Designing an antibody against ribonuclease P protein component 4

The target is ribonuclease P protein component 4 from Nanoarchaeota.

Target sequence: MKQKKSKYIYDNIAIDRIRYLYKLSIENIDNIDLSRRYIFILWKIKNKARIRLPDDIRNKFCKRCYTPWIIGKTLRIRIRKGRIIYSCLYCGKVKRFIIRKNLKNI

Starting antibody Fv, with heavy (HC) and light (LC) chains each numbered sequentially: VH: QVQLLQSGAELVRPGASVTLSCKASGYTFTSYDMHWVKQTPVRGLDWIGAFLPGIGASASNQKVKGRAILTADKSSSTAYMELRSLTSEDSAVYYCTRSRPGGAMDVWGTGTTVTVSS VL: DVLMTQTPLSLPVSLGGQASISCRSSQSLDDDDDYNDLEWYLQKPGQSPKLLIYKVSNRFSGVPDRFSGSGSGTDFTLKISRVETEDLGVYYCFQYPFMSGTFGGGTKLEIK

The predicted pose of the binder on its target:
Amino acid sequence: MKQKKSKYIYDNIAIDRIRYLYKLSIENIDNIDLSRRYIFILWKIKNKARIRLPDDIRNKFCKRCYTPWIIGKTLRIRIRKGRIIYSCLYCGKVKRFIIRKNLKNI
Amino acid sequence: QVQLLQSGAELVRPGASVTLSCKASGYTFTSYDMHWVKQTPVRGLDWIGAFLPGIGASASNQKVKGRAILTADKSSSTAYMELRSLTSEDSAVYYCTRSRPGGAMDVWGTGTTVTVSS
Amino acid sequence: DVLMTQTPLSLPVSLGGQASISCRSSQSLDDDDDYNDLEWYLQKPGQSPKLLIYKVSNRFSGVPDRFSGSGSGTDFTLKISRVETEDLGVYYCFQYPFMSGTFGGGTKLEIK
């Protein structure tokens, strides 16, 4: 019974579906609307399950237009002093990450 | 010239449904998402949802989930919102407005007034 | 769901004065993203809303340079220098993250 199962079991099922949909989105990148539809669906699953996306997927698509990010095709990455800058080539959204201090000595 | 032409005012009874239309012209209909926005004097603007013709899907806010059905007819470049199980709280002006995927709502319709009366 | 808290609710100003409107998002993102696609809209009396600012600080076509947007993270500001009568109306901030659009509650700009 779903009510008697731990949230851990439900979350793992949702994560498996999310990973499969992400794989489909990448495999279909030449049909960008279909690819975006797969990202849209996985986002709905994540919200319905009230879980966090897997770390290996979380920053691999645009959260504004749902385009999966492939460097050189749908994503441009630049490094400016102290920041990593992602530019979505489909909608133009810019996302910036601050380079963490504990990584500066590597 | 880009235009969003909205259907005329509606007077409806509580418990009924209403379907509002938004006819687009002057641009490629399927290249833009269509949003629906509710306005009341008390709450101001409330985003209802959007239909995304590029991916053939829609999204709506939690307050109207299950009651708002967003569709479109690509051949007539017309977006539709059906709002079911109406109450007096649904009395409002409803706007359609377009955006590019990932973009802002740059063109707005003139609004349709819906009055739900007992 | 993101909640947008907009302050003040009513903002009386003198013509030629400066106005500042604040918008605060309730959601803290999981990512190290310091940019948002926050938008500002103006609705003048008897008119449909119109886009003023997109991507936090970009003025839409035809918007005078006395409008400026700024902010990051969860805190955003719209500033209007040299307020004119055509600037009067209700201002709304808007955010559309993750298929869930949210307007702020609105700020009515009016003459003292």
């Amino acid at each position: 019974m779903k009510q008697k199962k731990s949230k851990y079991i439900y979350d793992n099922i949702a994560i498996d579906r999310i990973r499969y949909l992400y794989k489909l989105s990448i495999e279909n990148i030449d049909n960008i609307d279909l690819s975006r539809r797969y990202i849209f669906i996985l986002w709905k699953i994540k919200n319905k399950a009230r879980i966090r996306l897997p770390d290996d997927i979380r920053n691999k698509f645009c959260k504004r237009c749902y385009t999966p990010w492939i460097i050189g095709k749908t994503l441009r990455i630049r490094i400016r002093k102290g920041r990593i800058i992602y530019s979505c080539l489909y909608c133009g959204k810019v996302k910036r990450f601050i380079i963490r201090k504990n990584l500066k000595n590597i | 010239q880009v235009q969003l032409l909205q259907s005329g005012a509606e007077l409806v009874r509580p418990g009924a449904s209403v379907t509002l239309s938004c006819k687009a012209s002057g641009y490629t209909f399927t290249s833009y998402d269509m949003h629906w926005v509710k306005q009341t004097p008390v709450r101001g603007l409330d985003w209802i949802g959007a239909f995304l013709p590029g991916i053939g899907a829609s999204a709506s806010n939690q307050k109207v989930k299950g009651r708002a059905i967003l569709t479109a007819d690509k051949s007539s470049s017309t977006a539709y919102m059906e709002l079911r199980s109406l109450t007096s709280e649904d009395s409002a002006v409803y706007y359609c407005t377009r955006s590019r995927p990932g973009g802002a709502m740059d063109v707005w319709g003139t609004g349709t007034t819906v009055t739900v009366s007992s | 769901d993101v909640l947008m808290t907009q302050t003040p609710l009513s903002l009386p100003v003198s013509l030629g004065g400066q106005a500042s409107i604040s918008c605060r998002s309730s959601q803290s993102l999981d990512d190290d993203d310091d940019y948002n696609d926050l938008e500002w809209y103006l609705q003048k009396p008897g008119q449909s809303p119109k886009l003023l600012i997109y991507k936090v600080s970009n003025r839409f076509s035809g918007v005078p340079d006395r409008f400026s947007g700024s902010g990051s993270g969860t805190d955003f500001t719209l500033k209007i220098s040299r307020v004119e009568t055509e600037d009067l109306g209700v201002y709304y901030c808007f955010q559309y993250p993750f298929m869930s659009g949210t307007f702020g509650g609105g700020t009515k700009l009016e003459i003292k």

All structures here are computed rather than measured, so every effect on binding is a prediction.

What happens if HC Leu52Ile, HC Ile55Arg and LC Asp32Asn are made together? In CDR-H2, Leu52 has no steady contact, while Ile55 lies against the target's helical Arg36, Arg37 and Phe40. Asp32, in CDR-L1, touches target Phe97. Predicted binding is much weaker than for the starting design, which we keep. The mutant cannot be placed reliably on the target. An arginine facing two arginines may be repelled, but no single substitution can be blamed.

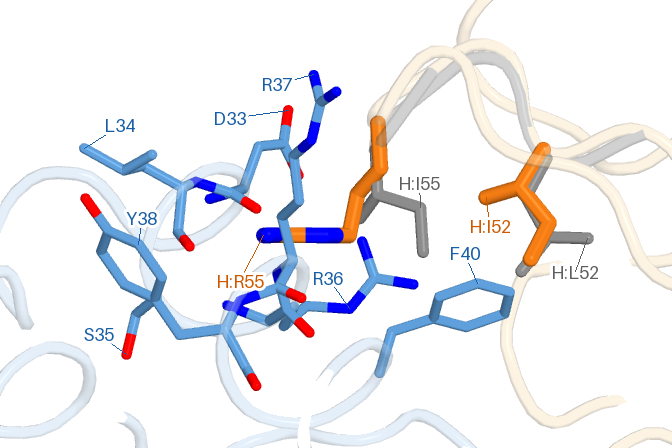
HC Ile55Arg and Leu52Ile, overlaid on the earlier pose near target Arg36, Arg37 and Phe40, with old side chains gray, new ones orange and target residues blue. Only one of the repeated predictions is pictured each time, with dashes for its possible hydrogen bonds; the description keeps to bonds found in a majority of the models.

How about HC Gly54Asp, HC Ser58Pro and LC Lys55Leu? In CDR-H2, Gly54 grazes target Asp33, and Ser58 grazes target Phe40 and Lys44. Lys55, in CDR-L2, hydrogen-bonds to the backbone of target Gly92. The combination is predicted to impair binding severely and is dropped. No trustworthy pose emerges. Like charges meeting at Asp33, a stiffened loop and the loss of the lysine's hydrogen bond are all possible causes.

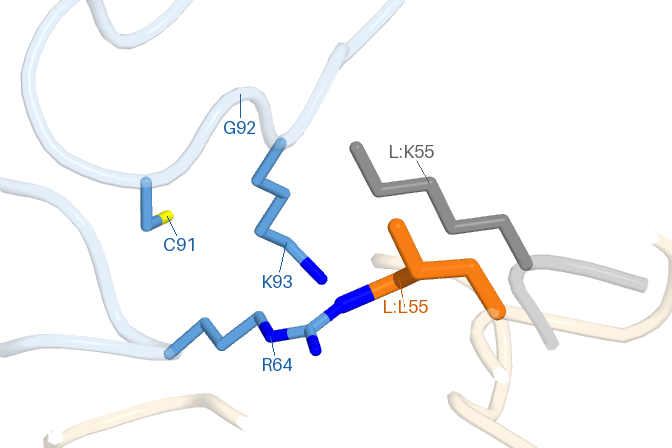
LC Lys55Leu beside target Arg64, Cys91, Gly92 and Lys93.

What about HC Gly54Arg alone, replacing the glycine that only brushes target Asp33? Predicted binding is stronger, and this mutant becomes the best design so far. The arginine rests against Asp33 and forms a salt bridge with it. It also comes close to the target's positively charged Arg36, but the new ion pair appears to outweigh that repulsion.

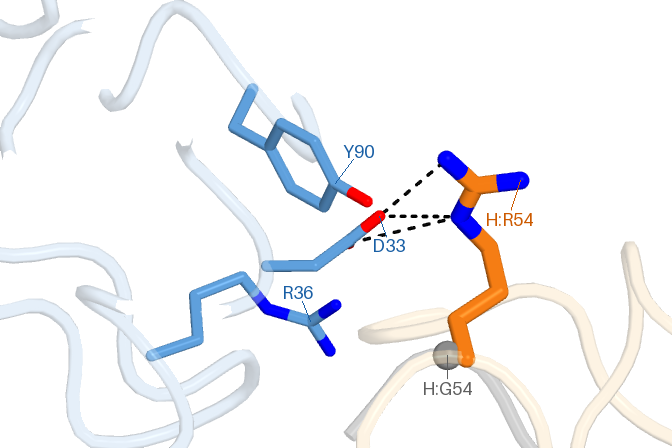
HC Gly54Arg with target Asp33, Arg36 and Tyr90.

What does LC Asn36Ile do? This CDR-L1 asparagine touches target Lys93 and Val94 and hydrogen-bonds to the Val94 backbone. The substitution is predicted to be harmful, so the asparagine stays. Isoleucine makes no lasting contact, and its side chain cannot form hydrogen bonds. The likely cost is giving up interactions with nothing in return.

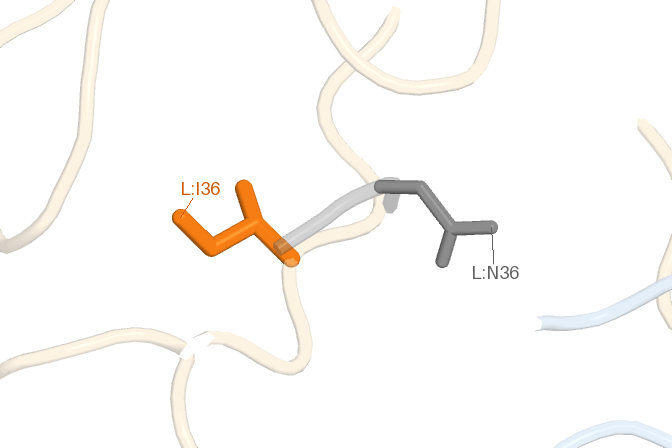
LC Asn36Ile, with the old binder overlaid on the new pose and no target residue near enough to draw.

How do HC Gly56Asn, LC Tyr35Pro and LC Tyr96Ser fare together? Gly56, in CDR-H2, skims target Arg37, and Tyr35, in CDR-L1, skims target Val94. Tyr96, in CDR-L3, lies against the target's loop residue Arg64. Predicted binding is weaker, and none is kept. Asn56 gains a backbone hydrogen bond to Arg37, but Pro35 has no steady partner and Ser96 hardly reaches Arg64. Aromatic rings pair well with arginine, so losing Tyr96 is a plausible cause, though this mutant does not isolate it.

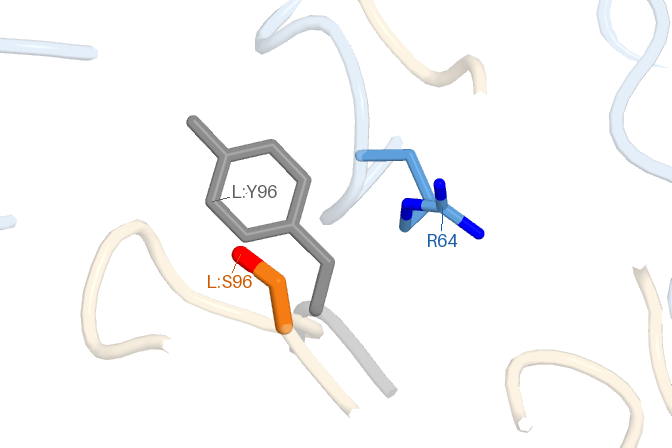
LC Tyr96Ser next to target Arg64.

Back at the asparagine that holds target Lys93 and Val94, what does LC Asn36Tyr do? It is predicted to be harmless, with no gain to carry forward. Tyrosine gives up the old contacts but settles against target Arg96, and LC Asp37 gains a backbone hydrogen bond to target Arg64. These new interactions probably supply the compensation that isoleucine lacked.

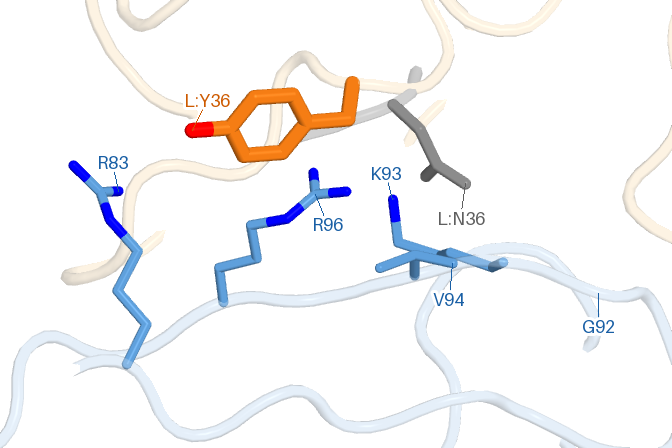
LC Asn36Tyr with target Lys93, Val94 and Arg96.

What if HC Leu52Ile is made by itself? In the best design so far, this leucine nestles against target Phe40 and Tyr66. Predicted binding is much weaker, so leucine remains. Isoleucine keeps Phe40 but loses Tyr66, and the antibody shifts on the target. The two side chains are equally large, but isoleucine branches closer to the backbone, which suggests that shape matters here as well as hydrophobicity.

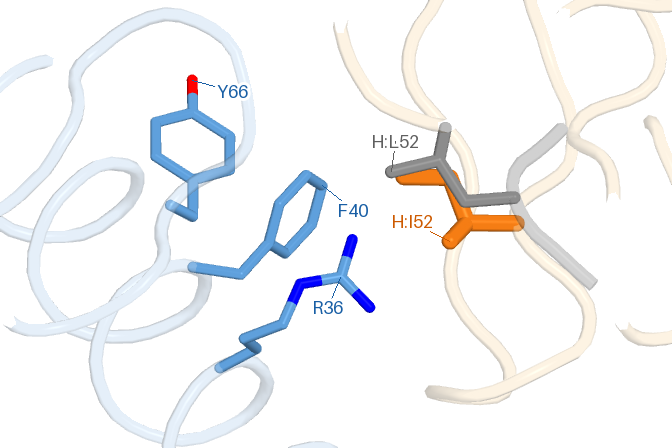
HC Leu52Ile with target Arg36, Phe40 and Tyr66.

What follows from HC Arg54His, at the residue that forms a salt bridge with target Asp33 and sits near target Arg36? It is predicted to impair binding greatly, and arginine is retained. Histidine touches both residues and hydrogen-bonds to Arg36, yet the salt bridge disappears and HC Ile55 loses its contact with Arg36. A mostly neutral ring seems a poor replacement for the ion pair, and it may also crowd its neighbor.

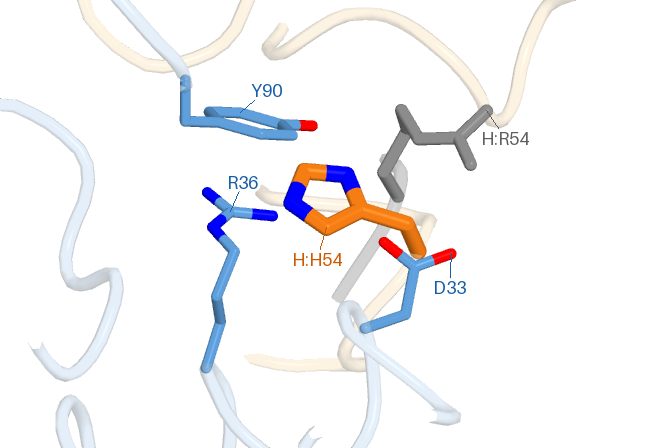
HC Arg54His with target Asp33, Arg36 and Tyr90.

What do HC Ile55Leu, LC Asp30Ser and LC Asn36Asp add up to? Ile55 touches target Asp33, Arg36, Arg37 and Phe40, with a backbone hydrogen bond to Arg37. In CDR-L1, Asp30 forms salt bridges with target Lys63 and Lys95, and Asn36 holds target Lys93 and Val94. Predicted binding is about the same, and the best design so far stands. Leu55 reproduces the isoleucine's contacts, Ser30 loses the salt bridges, and Asp36 trades its old partners for a salt bridge with target Arg96. The losses and gains may simply cancel.

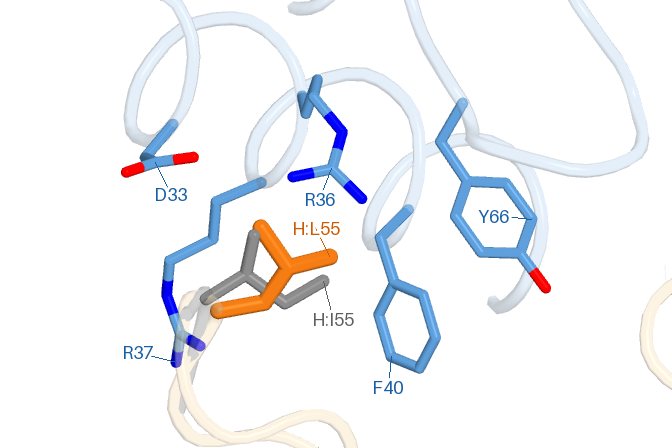
HC Ile55Leu with target Asp33, Arg36, Arg37 and Phe40.

What is the effect of LC Tyr35Gln, where the tyrosine makes only glancing contact with target Val94? Predicted binding is essentially unchanged, and the substitution is not adopted. Glutamine finds no steady partner, while LC Met99 picks up a contact with target Lys44. The ring was probably contributing little.

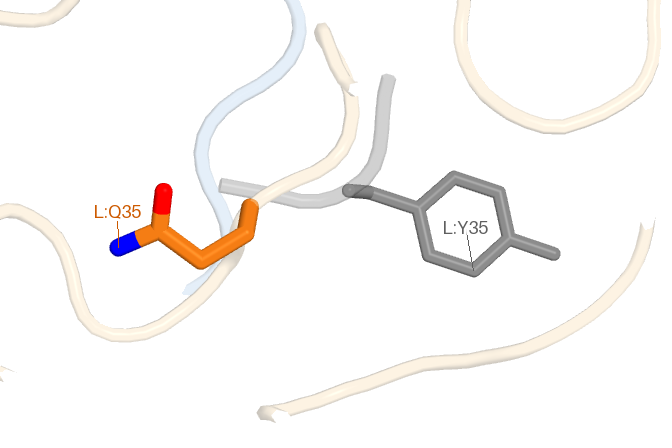
LC Tyr35Gln, with the old binder overlaid on the new pose and no target residue within drawing range.

What about LC Phe98Pro, in CDR-L3, where phenylalanine leans on target Trp43 and Lys63? This is predicted to improve binding, giving a new best design so far. Proline keeps both contacts and adds target Tyr66, while LC Met99 reaches target Lys44. Proline's compact ring often sits well against aromatic side chains, and it may also steady the loop.

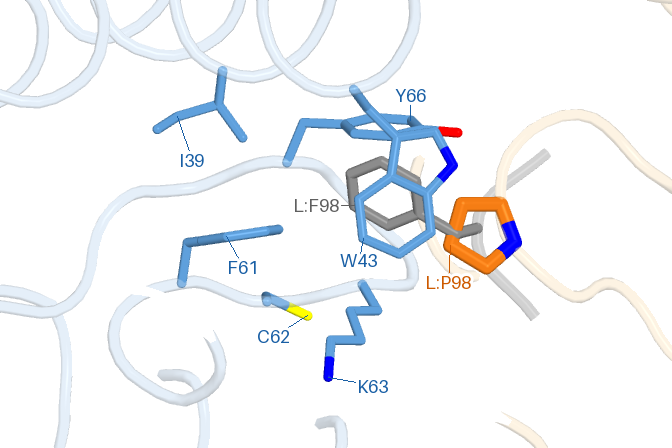
LC Phe98Pro with target Trp43, Lys63 and Tyr66.

How does HC Ile55Gln fare? The isoleucine lies across target Arg36, Arg37 and Phe40 and makes a backbone hydrogen bond to Arg37. The substitution is predicted to be very harmful and is discarded. The model finds no dependable pose, so there are no new contacts to inspect. Phe40 and the hydrocarbon stems of the arginines probably favor a nonpolar partner, consistent with leucine being tolerated earlier.

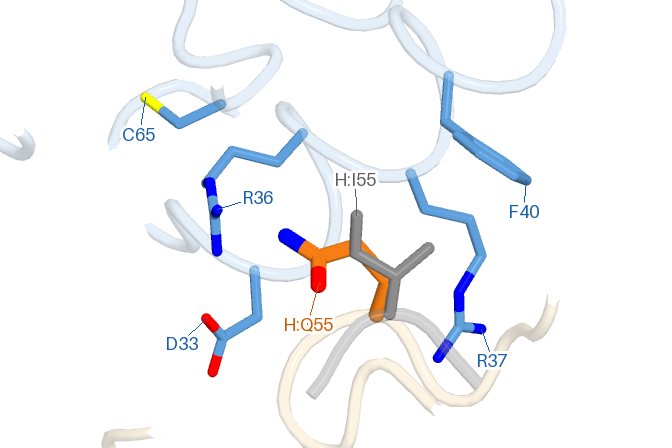
HC Ile55Gln with target Arg36, Arg37 and Phe40.

What comes of combining HC Ala57Leu, LC Asp31Glu and LC Asp32Gly? Ala57, in CDR-H2, touches target Phe40. In CDR-L1, Asp31 forms salt bridges with target Arg52 and Arg58, and Asp32 with target Lys95. Predicted binding is stronger, and all three enter the best design so far. Leu57 spreads over target Arg37, Phe40 and Ile41. Glu31 only brushes target Trp43, Lys46 and Lys63, and Gly32 has no stable contact. Wider nonpolar coverage of the helix may outweigh the lost salt bridges, though the leucine is not tested alone.

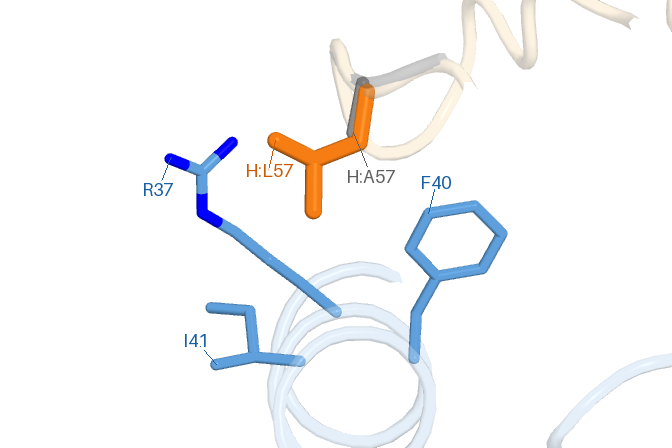
HC Ala57Leu with target Arg37, Phe40 and Ile41.

And HC Ile55Lys? The isoleucine now contacts target Asp33, Arg36, Arg37 and Phe40 and keeps its backbone hydrogen bond to Arg37. Predicted binding is far weaker, so isoleucine stays. The mutant has no convincing pose. Repulsion from the arginines could contribute, but neutral glutamine also fared badly, so the shared problem is more likely a polar group in a nonpolar site.

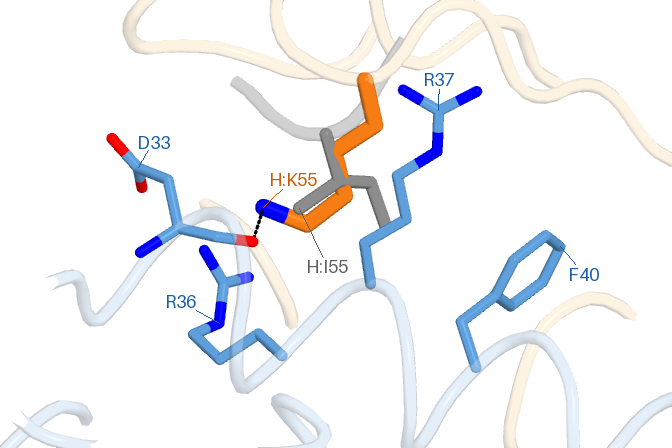
HC Ile55Lys with target Asp33, Arg36, Arg37 and Phe40.

What does LC Tyr96Gln do, replacing the ring that rests against target Arg64? It is predicted to impair binding substantially and is set aside. Glutamine hydrogen-bonds to Arg64, but HC Gly103, in CDR-H3, loses its backbone hydrogen bond to that same arginine. The ring may hold Arg64 in position for its other partners, which would also fit the serine mutant's result.

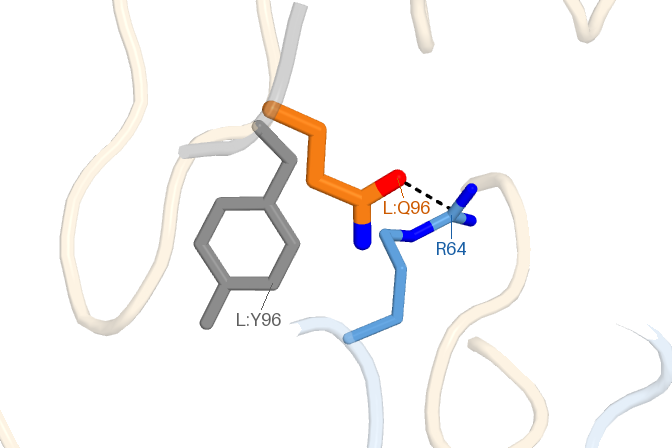
LC Tyr96Gln next to target Arg64.

What happens with LC Glu31Asp, which restores the original residue where glutamate lightly touches target Trp43, Lys46 and Lys63? The reversal is predicted to be harmless but no help, so glutamate stays. Aspartate regains a salt bridge with target Arg58, apparently to little net effect. The earlier gain therefore probably came from HC Ala57Leu, LC Asp32Gly or both.

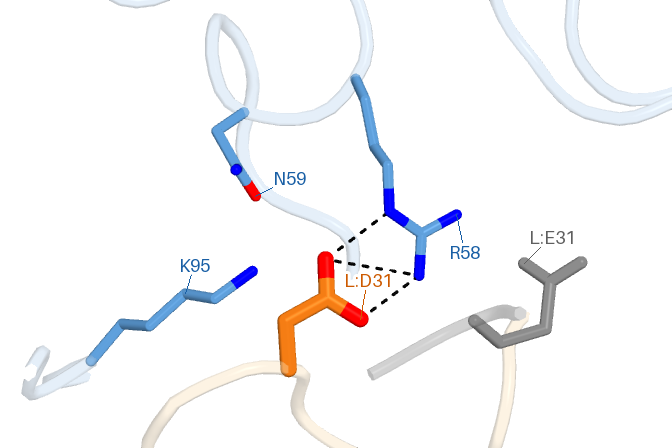
LC Glu31Asp, with the old binder overlaid on the new pose, near target Arg58, Asn59 and Lys95.

The best design overall carries HC Gly54Arg and Ala57Leu with LC Asp31Glu, Asp32Gly and Phe98Pro. Its predicted binding is much stronger than that of the starting design, and its interface is modeled with confidence.

Final sequence: VH: QVQLLQSGAELVRPGASVTLSCKASGYTFTSYDMHWVKQTPVRGLDWIGAFLPRIGLSASNQKVKGRAILTADKSSSTAYMELRSLTSEDSAVYYCTRSRPGGAMDVWGTGTTVTVSS VL: DVLMTQTPLSLPVSLGGQASISCRSSQSLDEGDDYNDLEWYLQKPGQSPKLLIYKVSNRFSGVPDRFSGSGSGTDFTLKISRVETEDLGVYYCFQYPPMSGTFGGGTKLEIK

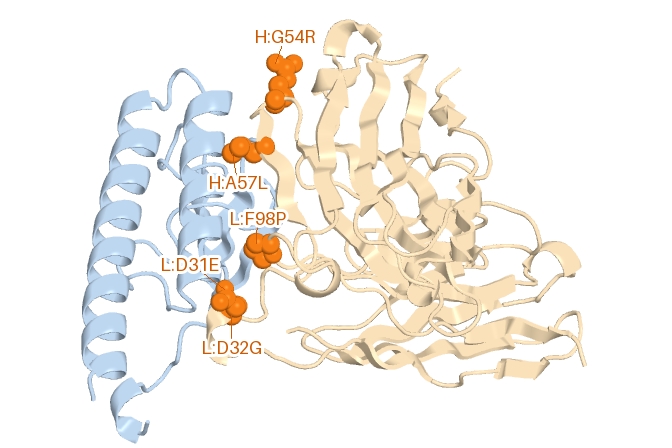
The whole final complex, with the target pale blue, the binder pale orange and side chains that differ from the start as orange spheres.

So what does this target want from a binder? Around its helical Phe40, the predictions favor well-fitted nonpolar side chains: leucine at HC 52, isoleucine or possibly leucine at HC 55, and probably leucine at HC 57. They also favor arginine at HC 54 to pair with target Asp33, and proline at LC 98 against target Trp43 and Tyr66, a surface that LC Met99 also covers.

At target Arg64, the favored arrangement is the ring of LC Tyr96, a salt bridge from LC Glu39 and backbone hydrogen bonds from HC Gly102 and Gly103. CDR-L1 appears more forgiving, although LC 36 does best with a side chain that finds a partner on the target.

The predictions argue against polar or charged residues at HC 55, isoleucine at HC 52 or LC 36, histidine at HC 54, and trading away the ring at LC 96. Although this target is rich in positive charge, an extra salt bridge does not always improve predicted binding, and a close fit to its nonpolar surface seems to matter at least as much.